The target is the aldehyde oxidase/xanthine dehydrogenase second molybdopterin binding domain-containing protein from a Betaproteobacteria bacterium.

Target sequence: MTSPVNVAFDLAGAETKIIPMNRWGYPAYGIGVKTGSALVEGTLDKVNRVPAIDVVWFTLNDEAGAPLAAVTGGIVDIQETPLEAMRITATGATSGNVMQTGGS

Starting binder: SLRNFAQLIRRALQLMAANLRDDDKALKEIAQLIQEAQNASTRKELKKVVKELLEIAKKYEFDKETKKKIEEVKKAAN

The predicted pose of the binder on its target:
């Protein structure tokens, strides 16, 4: 069993936040945006060990298999590769949560 | 369609990553291929991703579901 992840983000403007995920956890994620707009990307690199310029970020996919657009309002559920981290990019004031359920 | 082909490739890469969770080098290569597949604008570019996917597939053992998906990708590339 792995611990769930539930991390709030509250970005004041155009900025980026890296949120660690659990690579050993279940690779299903929730992204909820309360205000603003959040582009969410993922990586399989250990962001605390790999130089930032060498980290490979990729767009996530929605359930239809299209690139996940910037999330506004509500909750988007996605299934993905087992991510090491997500990167949240905002263009203006943006708040919400990212979630990963615990595995069994 | 080109989108369907890219999605099949990405699904195979997702399953491969799940099989290789403890192999940082393999996961780095898989992440690069995911990025390449999503940036591809032609079938030729996607076929190149498949070639690289298959090189990784030679190096490791995968479960039955993953092997099946890899074969589906090979078939779609022809």
């Amino acid at each position: 069993m792995t611990s769930p992840v539930n991390v709030a983000f509250d970005l004041a403007g155009a900025e980026t936040k890296i949120i660690p995920m659990n690579r050993w956890g279940y690779p299903a994620y929730g992204i909820g945006v309360k205000t603003g707009s959040a582009l969410v990307e993922g990586t399989l690199d250990k962001v605390n060990r790999v130089p930032a310029i060498d980290v490979v970020w990729f767009t996530l996919n929605d359930e239809a298999g299209a690139p996940l657009a910037a999330v506004t309002g509500g909750i988007v559920d996605i299934q993905e590769t087992p991510l090491e981290a997500m990167r949240i990019t905002a263009t203006g004031a943006t708040s919400g949560n990212v979630m990963q359920t615990g595995g069994s | 369609s080109l989108r369907n082909f890219a999605q099949l490739i990405r699904r195979a890469l997702q399953l491969m990553a799940a099989n290789l969770r403890d192999d940082d080098k393999a996961l780095k290569e898989i992440a690069q291929l995911i990025q390449e597949a999503q940036n591809a604008s032609t079938r030729k570019e996607l076929k190149k991703v498949v070639k690289e996917l298959l090189e990784i597939a030679k190096k490791y053992e995968f479960d039955k579901e993953t092997k099946k998906k890899i074969e589906e990708v090979k078939k779609a590339a022809n």

All structures and binding effects described here are computed predictions, not measurements.

## Variant 1

K28H, in the binder's second helix, is predicted to strengthen binding greatly. Lys28 forms a salt bridge with the target's Asp45 and also reaches Val56 and the Asp54 backbone. His28 concentrates on Asp45, hydrogen bonding to it and packing against it, while binder Ile30 gains contact with target Leu44. The shorter side chain may let the helix settle more snugly. This variant becomes the current lead.

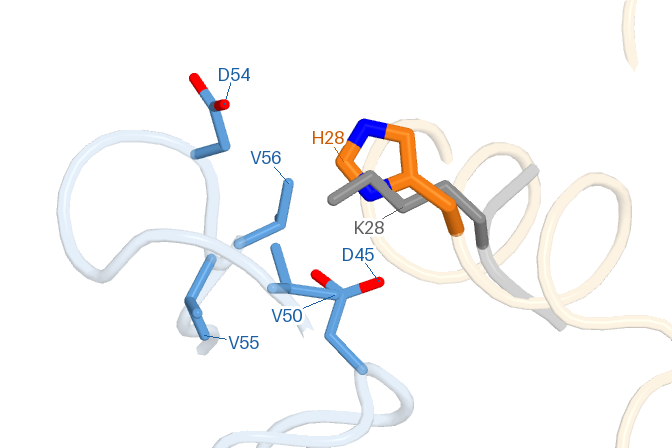
K28H, with the old side chain in gray, the new one in orange and target residues, including Asp45, Asp54 and Val56, in blue. In every panel, a dashed line is a polar contact in that particular model; the discussion ignores those that don't recur across predictions.

## Variant 2

With R3L, D24W and A31W, predicted binding is much weaker, and no reliable pose emerges. In the lead, Arg3 only grazes the target, but Asp24 pairs with target Lys46 and Ala31 nestles against Leu44, Val56 and Phe58. Losing the charge pair or crowding that hydrophobic patch could each be responsible. None is kept.

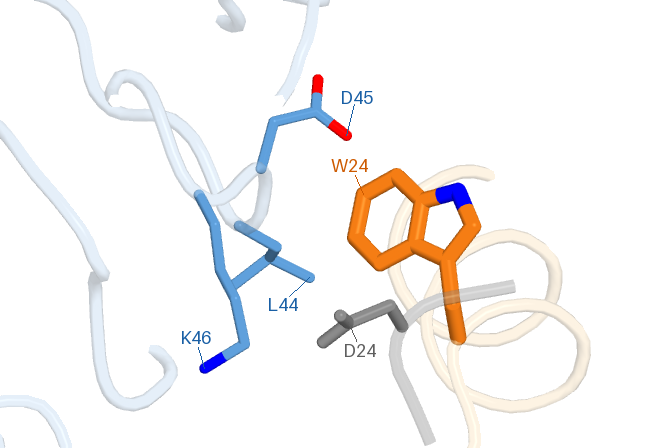
D24W beside target Leu44, Asp45 and Lys46.

## Variant 3

R3Y, early in the first helix, leaves predicted binding essentially unchanged. Arg3 brushes the target's Ala66, whereas Tyr3 hydrogen bonds to the Gly65 backbone. A bond at this fringe apparently adds little, and Arg3 stays.

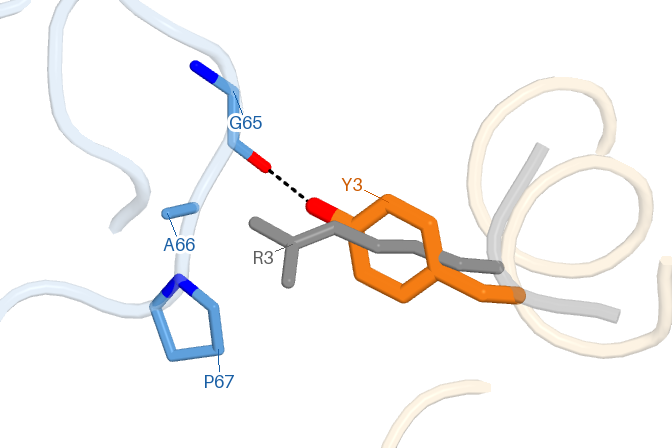
R3Y near target Gly65, Ala66 and Pro67.

## Variant 4

R3S, D24S, A31V and Q38E together are predicted to diminish binding sharply, leaving no trustworthy pose. Again the salt bridge to target Lys46 is removed and binder position 31 is enlarged. Glu38 also lacks the amide with which Gln38 can donate a hydrogen bond to the target's Thr59 backbone. These effects cannot be separated, and the lead stands.

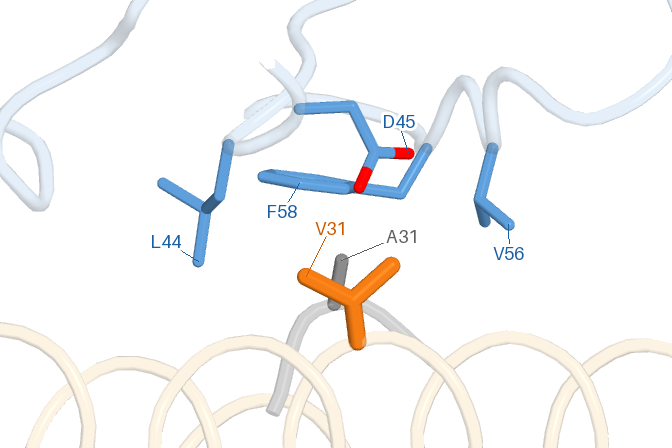
A31V among target Leu44, Val56 and Phe58.

## Variant 5

Q38L, in the second helix, is predicted to weaken binding. Leu38 packs against the target's Thr59 and Pro67 but cannot reproduce the glutamine's bond to the Thr59 backbone. Binder Arg10 also trades its salt bridge with target Glu80 for a hydrogen bond to Asn61. Extra hydrophobic contact seems poor compensation here, so Gln38 is retained.

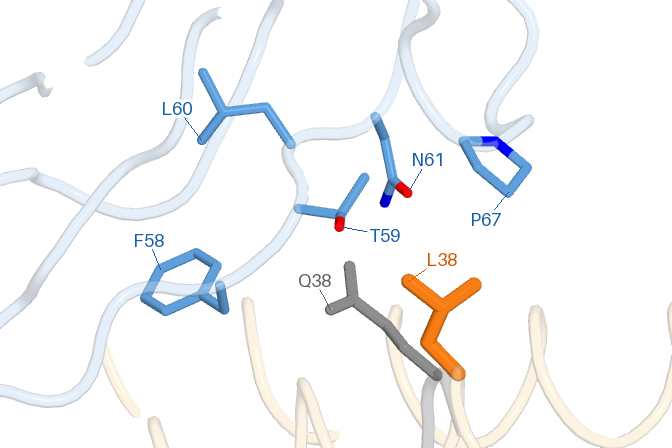
Q38L with target Thr59, Asn61 and Pro67.

## Variant 6

With Q32E, I34F and Q38L, the modelled interface deteriorates badly. Glu32 largely loses the glutamine's contact with target Val56, Phe34 extends beyond Phe58 to Thr81, and Leu38 again gives up the Thr59 bond. Binder Gln35 shifts from Val56 and the Trp57 backbone to the Thr59 backbone. The drop exceeds that of Q38L alone, suggesting that at least one other substitution adds harm. The variant is discarded.

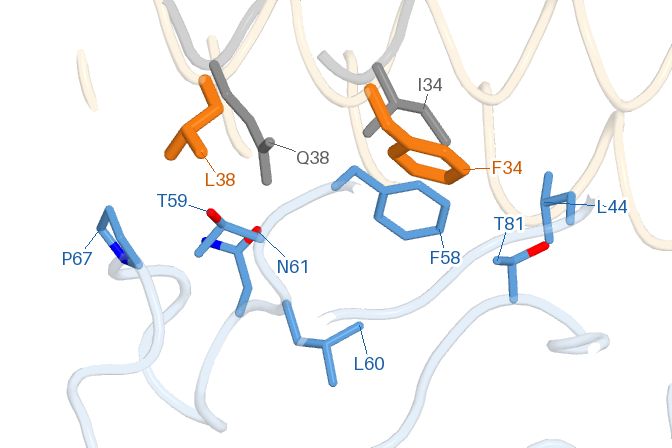
Q38L and I34F near target Phe58, Thr59, Pro67 and Thr81.

## Variant 7

Q35E, also in the second helix, makes no appreciable difference to predicted binding. Glu35 still packs on target Val56 but loses the hydrogen bond to the Trp57 backbone, which therefore looks dispensable. The current lead keeps Gln35.

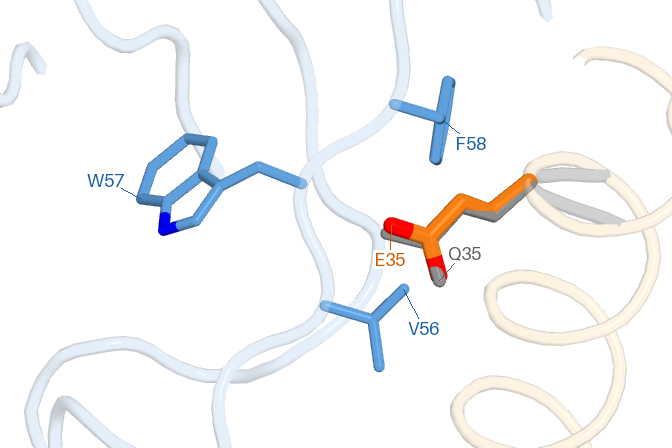
Q35E beside target Val56 and Trp57.

## Variant 8

The combination R11K, L27K, I34V and Q35D is predicted to bind worse. Binder position 11 has no steady contact before or after. Lys27 exchanges leucine's packing on target Arg23 and Leu44 for a salt bridge with Glu84, close to the like charge of Arg23. Val34 still meets Phe58, but the short Asp35 hardly reaches Val56 or Trp57. Thinner packing overall may explain the loss, and nothing is carried forward.

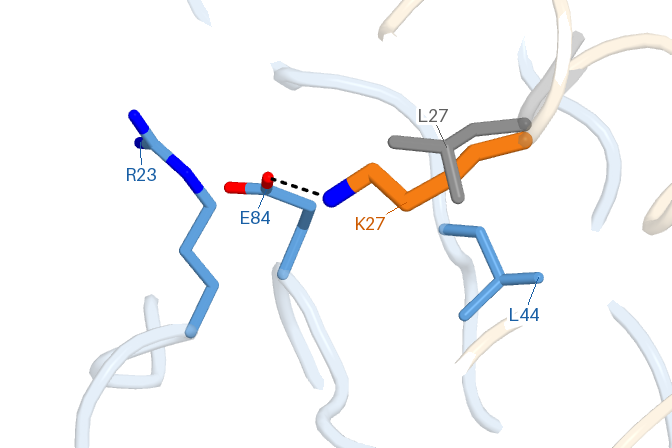
L27K with target Arg23, Leu44 and Glu84.

## Variant 9

R10Q, A18L and L27K together are predicted to boost binding. In the first helix, Gln10 keeps the arginine's bond to the target's Thr59 backbone but loses Asn61 and Glu80. Leu18 reaches target Pro27 and Pro82, where alanine only skimmed Thr81. Lys27 pairs with Glu84 and this time retains Leu44, though it remains near Arg23. Binder Arg11 also engages target Gln79 and the Glu80 backbone. No single substitution can be credited, and all three enter the current lead.

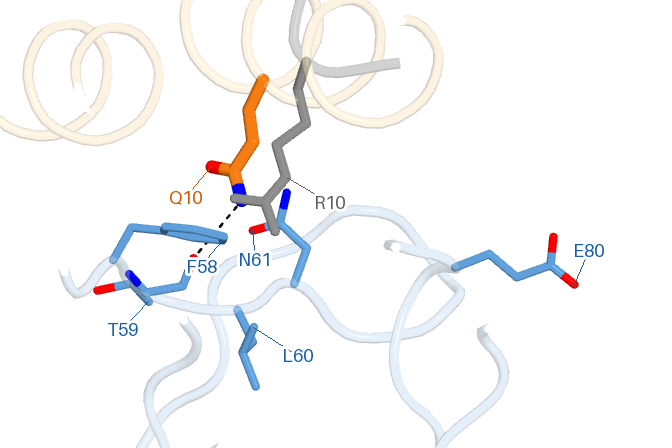
R10Q near target Thr59, Asn61 and Glu80.

## Variant 10

For R11H, Q14N and I34F, predicted binding is far weaker. His11 loses the arginine's hold on target Gln79 and Glu80, and Asn14 bonds to Thr81 instead of Gln79. Phe34 packs on Phe58 as isoleucine does, while binder Gln10 moves from the Thr59 backbone to Asn61. Shorter side chains may loosen the first helix's grip, although the added bulk at 34 could also contribute. The lead is unchanged.

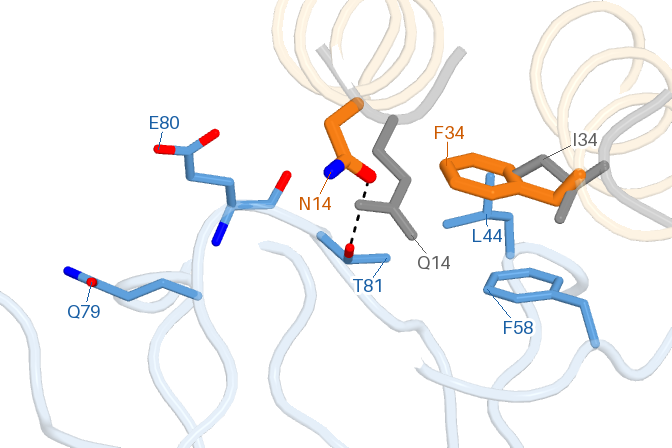
Q14N and I34F with target Phe58, Gln79 and Thr81.

## Variant 11

Q35R is predicted to bind about as well as the current lead. Like glutamate, arginine preserves packing on target Val56 and drops the Trp57 backbone bond. With either charge tolerated, reaching Val56 may matter more than the end group. Gln35 remains.

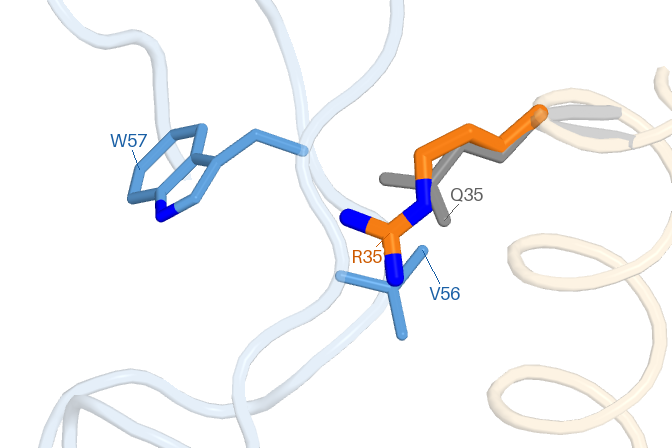
Q35R beside target Val56 and Trp57.

## Variant 12

K27D, H28L, I30M and Q38E, all in the second helix, are predicted to weaken binding severely, and the pose becomes uncertain. Asp27 puts a negative charge where lysine paired with target Glu84, and Leu28 cannot hydrogen bond to Asp45. The contacts of binder Ile30 with Leu44 and Gln38 with Thr59 are also at stake. Any of these could matter, and the set is dropped.

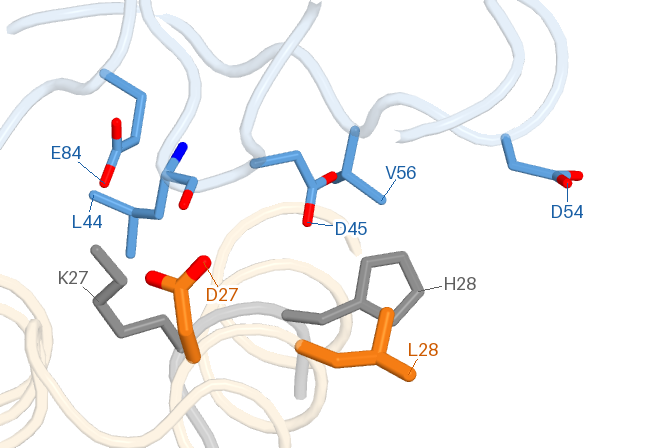
K27D and H28L laid onto the earlier design's pose, near target Leu44, Asp45 and Glu84.

## Variant 13

With R11N, R21E and A31F, predicted binding is again much weaker, without a dependable pose. In the lead, Arg11 bonds to the target's Glu80 backbone, and Arg21, in the loop between the helices, bonds to the Arg23 and Gly25 backbones. The shorter replacements probably cannot do the same, and Phe31 may overfill alanine's space. None is adopted.

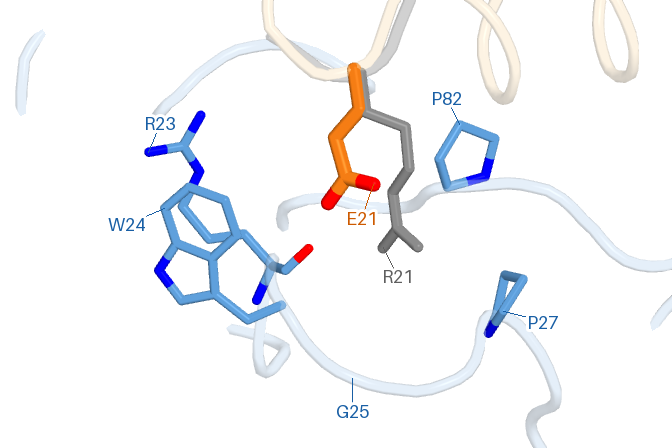
R21E laid onto the earlier design's pose, near target Arg23, Gly25 and Pro82.

## Variant 14

Q14E, K27R, I30M and Q38K make the modelled interface deteriorate markedly. Arg27 adds contacts with target Pro82, still close to Arg23. However, Glu14 loses the bond to Gln79, Met30 slips away from Leu44, and Lys38 touches Thr59 without bonding to its backbone. These losses plausibly outweigh the gain, and the lead holds.

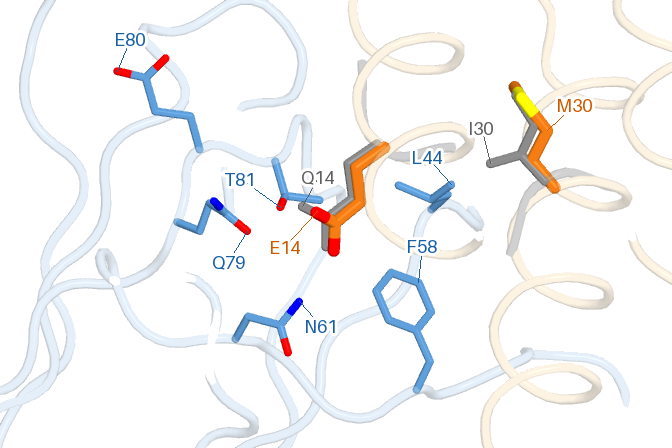
Q14E and I30M with target Leu44, Gln79, Glu80 and Thr81.

## Variant 15

With Q14R, L18A, R21L and K27L, the modelled interface improves. Arg14 gives up target Gln79 but forms a salt bridge with Glu80 and a bond to the Thr59 backbone, much as Arg10 originally did. Gln10 and Arg11 lose their backbone bonds to the target. Ala18 keeps contact with Pro82, and Leu21 packs on Trp24 while the backbones of binder Ala17 and Leu20 bond to target Arg23. Leu27 packs on Arg23 and Leu44 without the charge repulsion. The gain belongs to the set, which becomes the current lead.

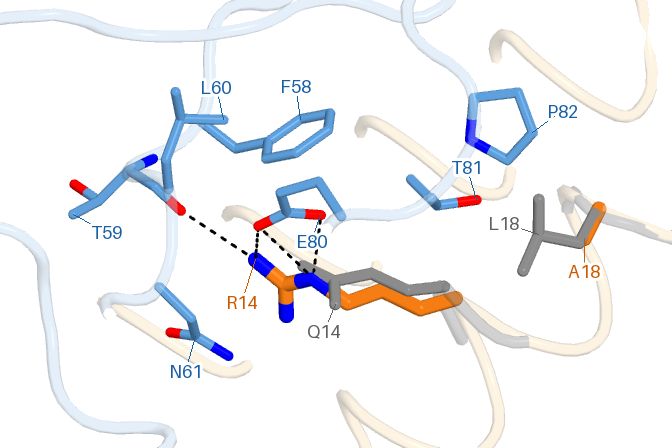
Q14R and L18A near target Thr59, Glu80, Thr81 and Pro82.

## Variant 16

L21M, in the binder's loop, has little effect on predicted binding. Met21 keeps target Trp24 and adds contacts with Arg23 and Pro82, so the contacts alone do not explain the lack of gain. Leu21 stays.

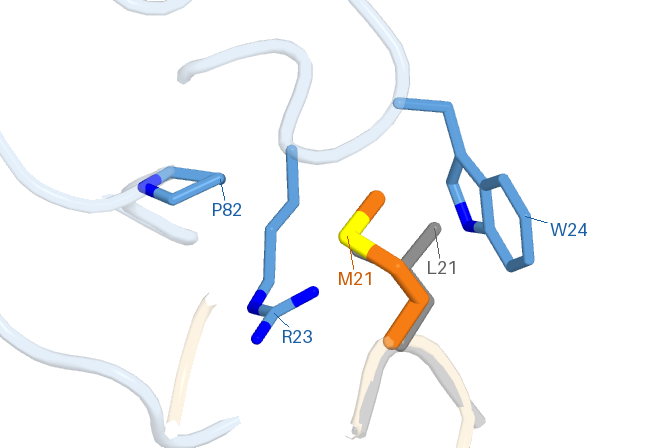
L21M with target Arg23, Trp24 and Pro82.

## The final design

Variant 15 is the best overall and is predicted to bind far better than the starting binder. It carries R10Q, Q14R, R21L and K28H, with positions 18 and 27 back at their original residues.

Final binder: SLRNFAQLIQRALRLMAANLLDDDKALHEIAQLIQEAQNASTRKELKKVVKELLEIAKKYEFDKETKKKIEEVKKAAN

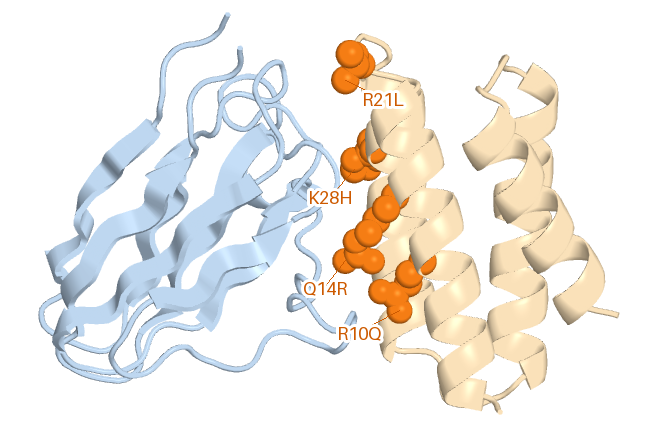
The final complex, with the target in pale blue, the binder in pale orange and side chains that differ from the start as orange spheres.

The predictions favor a second helix fitted closely to the target's Leu44, Val56 and Phe58, using Leu27, Ile30, Ala31 and Ile34. Polar residues flank this patch: binder His28, the clearest single gain, meets target Asp45, Asp24 pairs with Lys46 and Arg49, and Gln38 bonds to the Thr59 backbone. On the first helix and loop, the favored arrangement has Arg14 reaching target Glu80 and Thr59, with leucine or methionine at 21 against Trp24, though Arg14 and Leu21 arrive only as part of a set.

Binder position 3 accepts tyrosine and position 35 accepts long side chains of either charge, without predicted benefit. The predictions argue against replacing Gln38, particularly with leucine. They also caution against enlarging Ala31, removing the charge at 24 or placing phenylalanine at 34, although those substitutions appear only alongside others.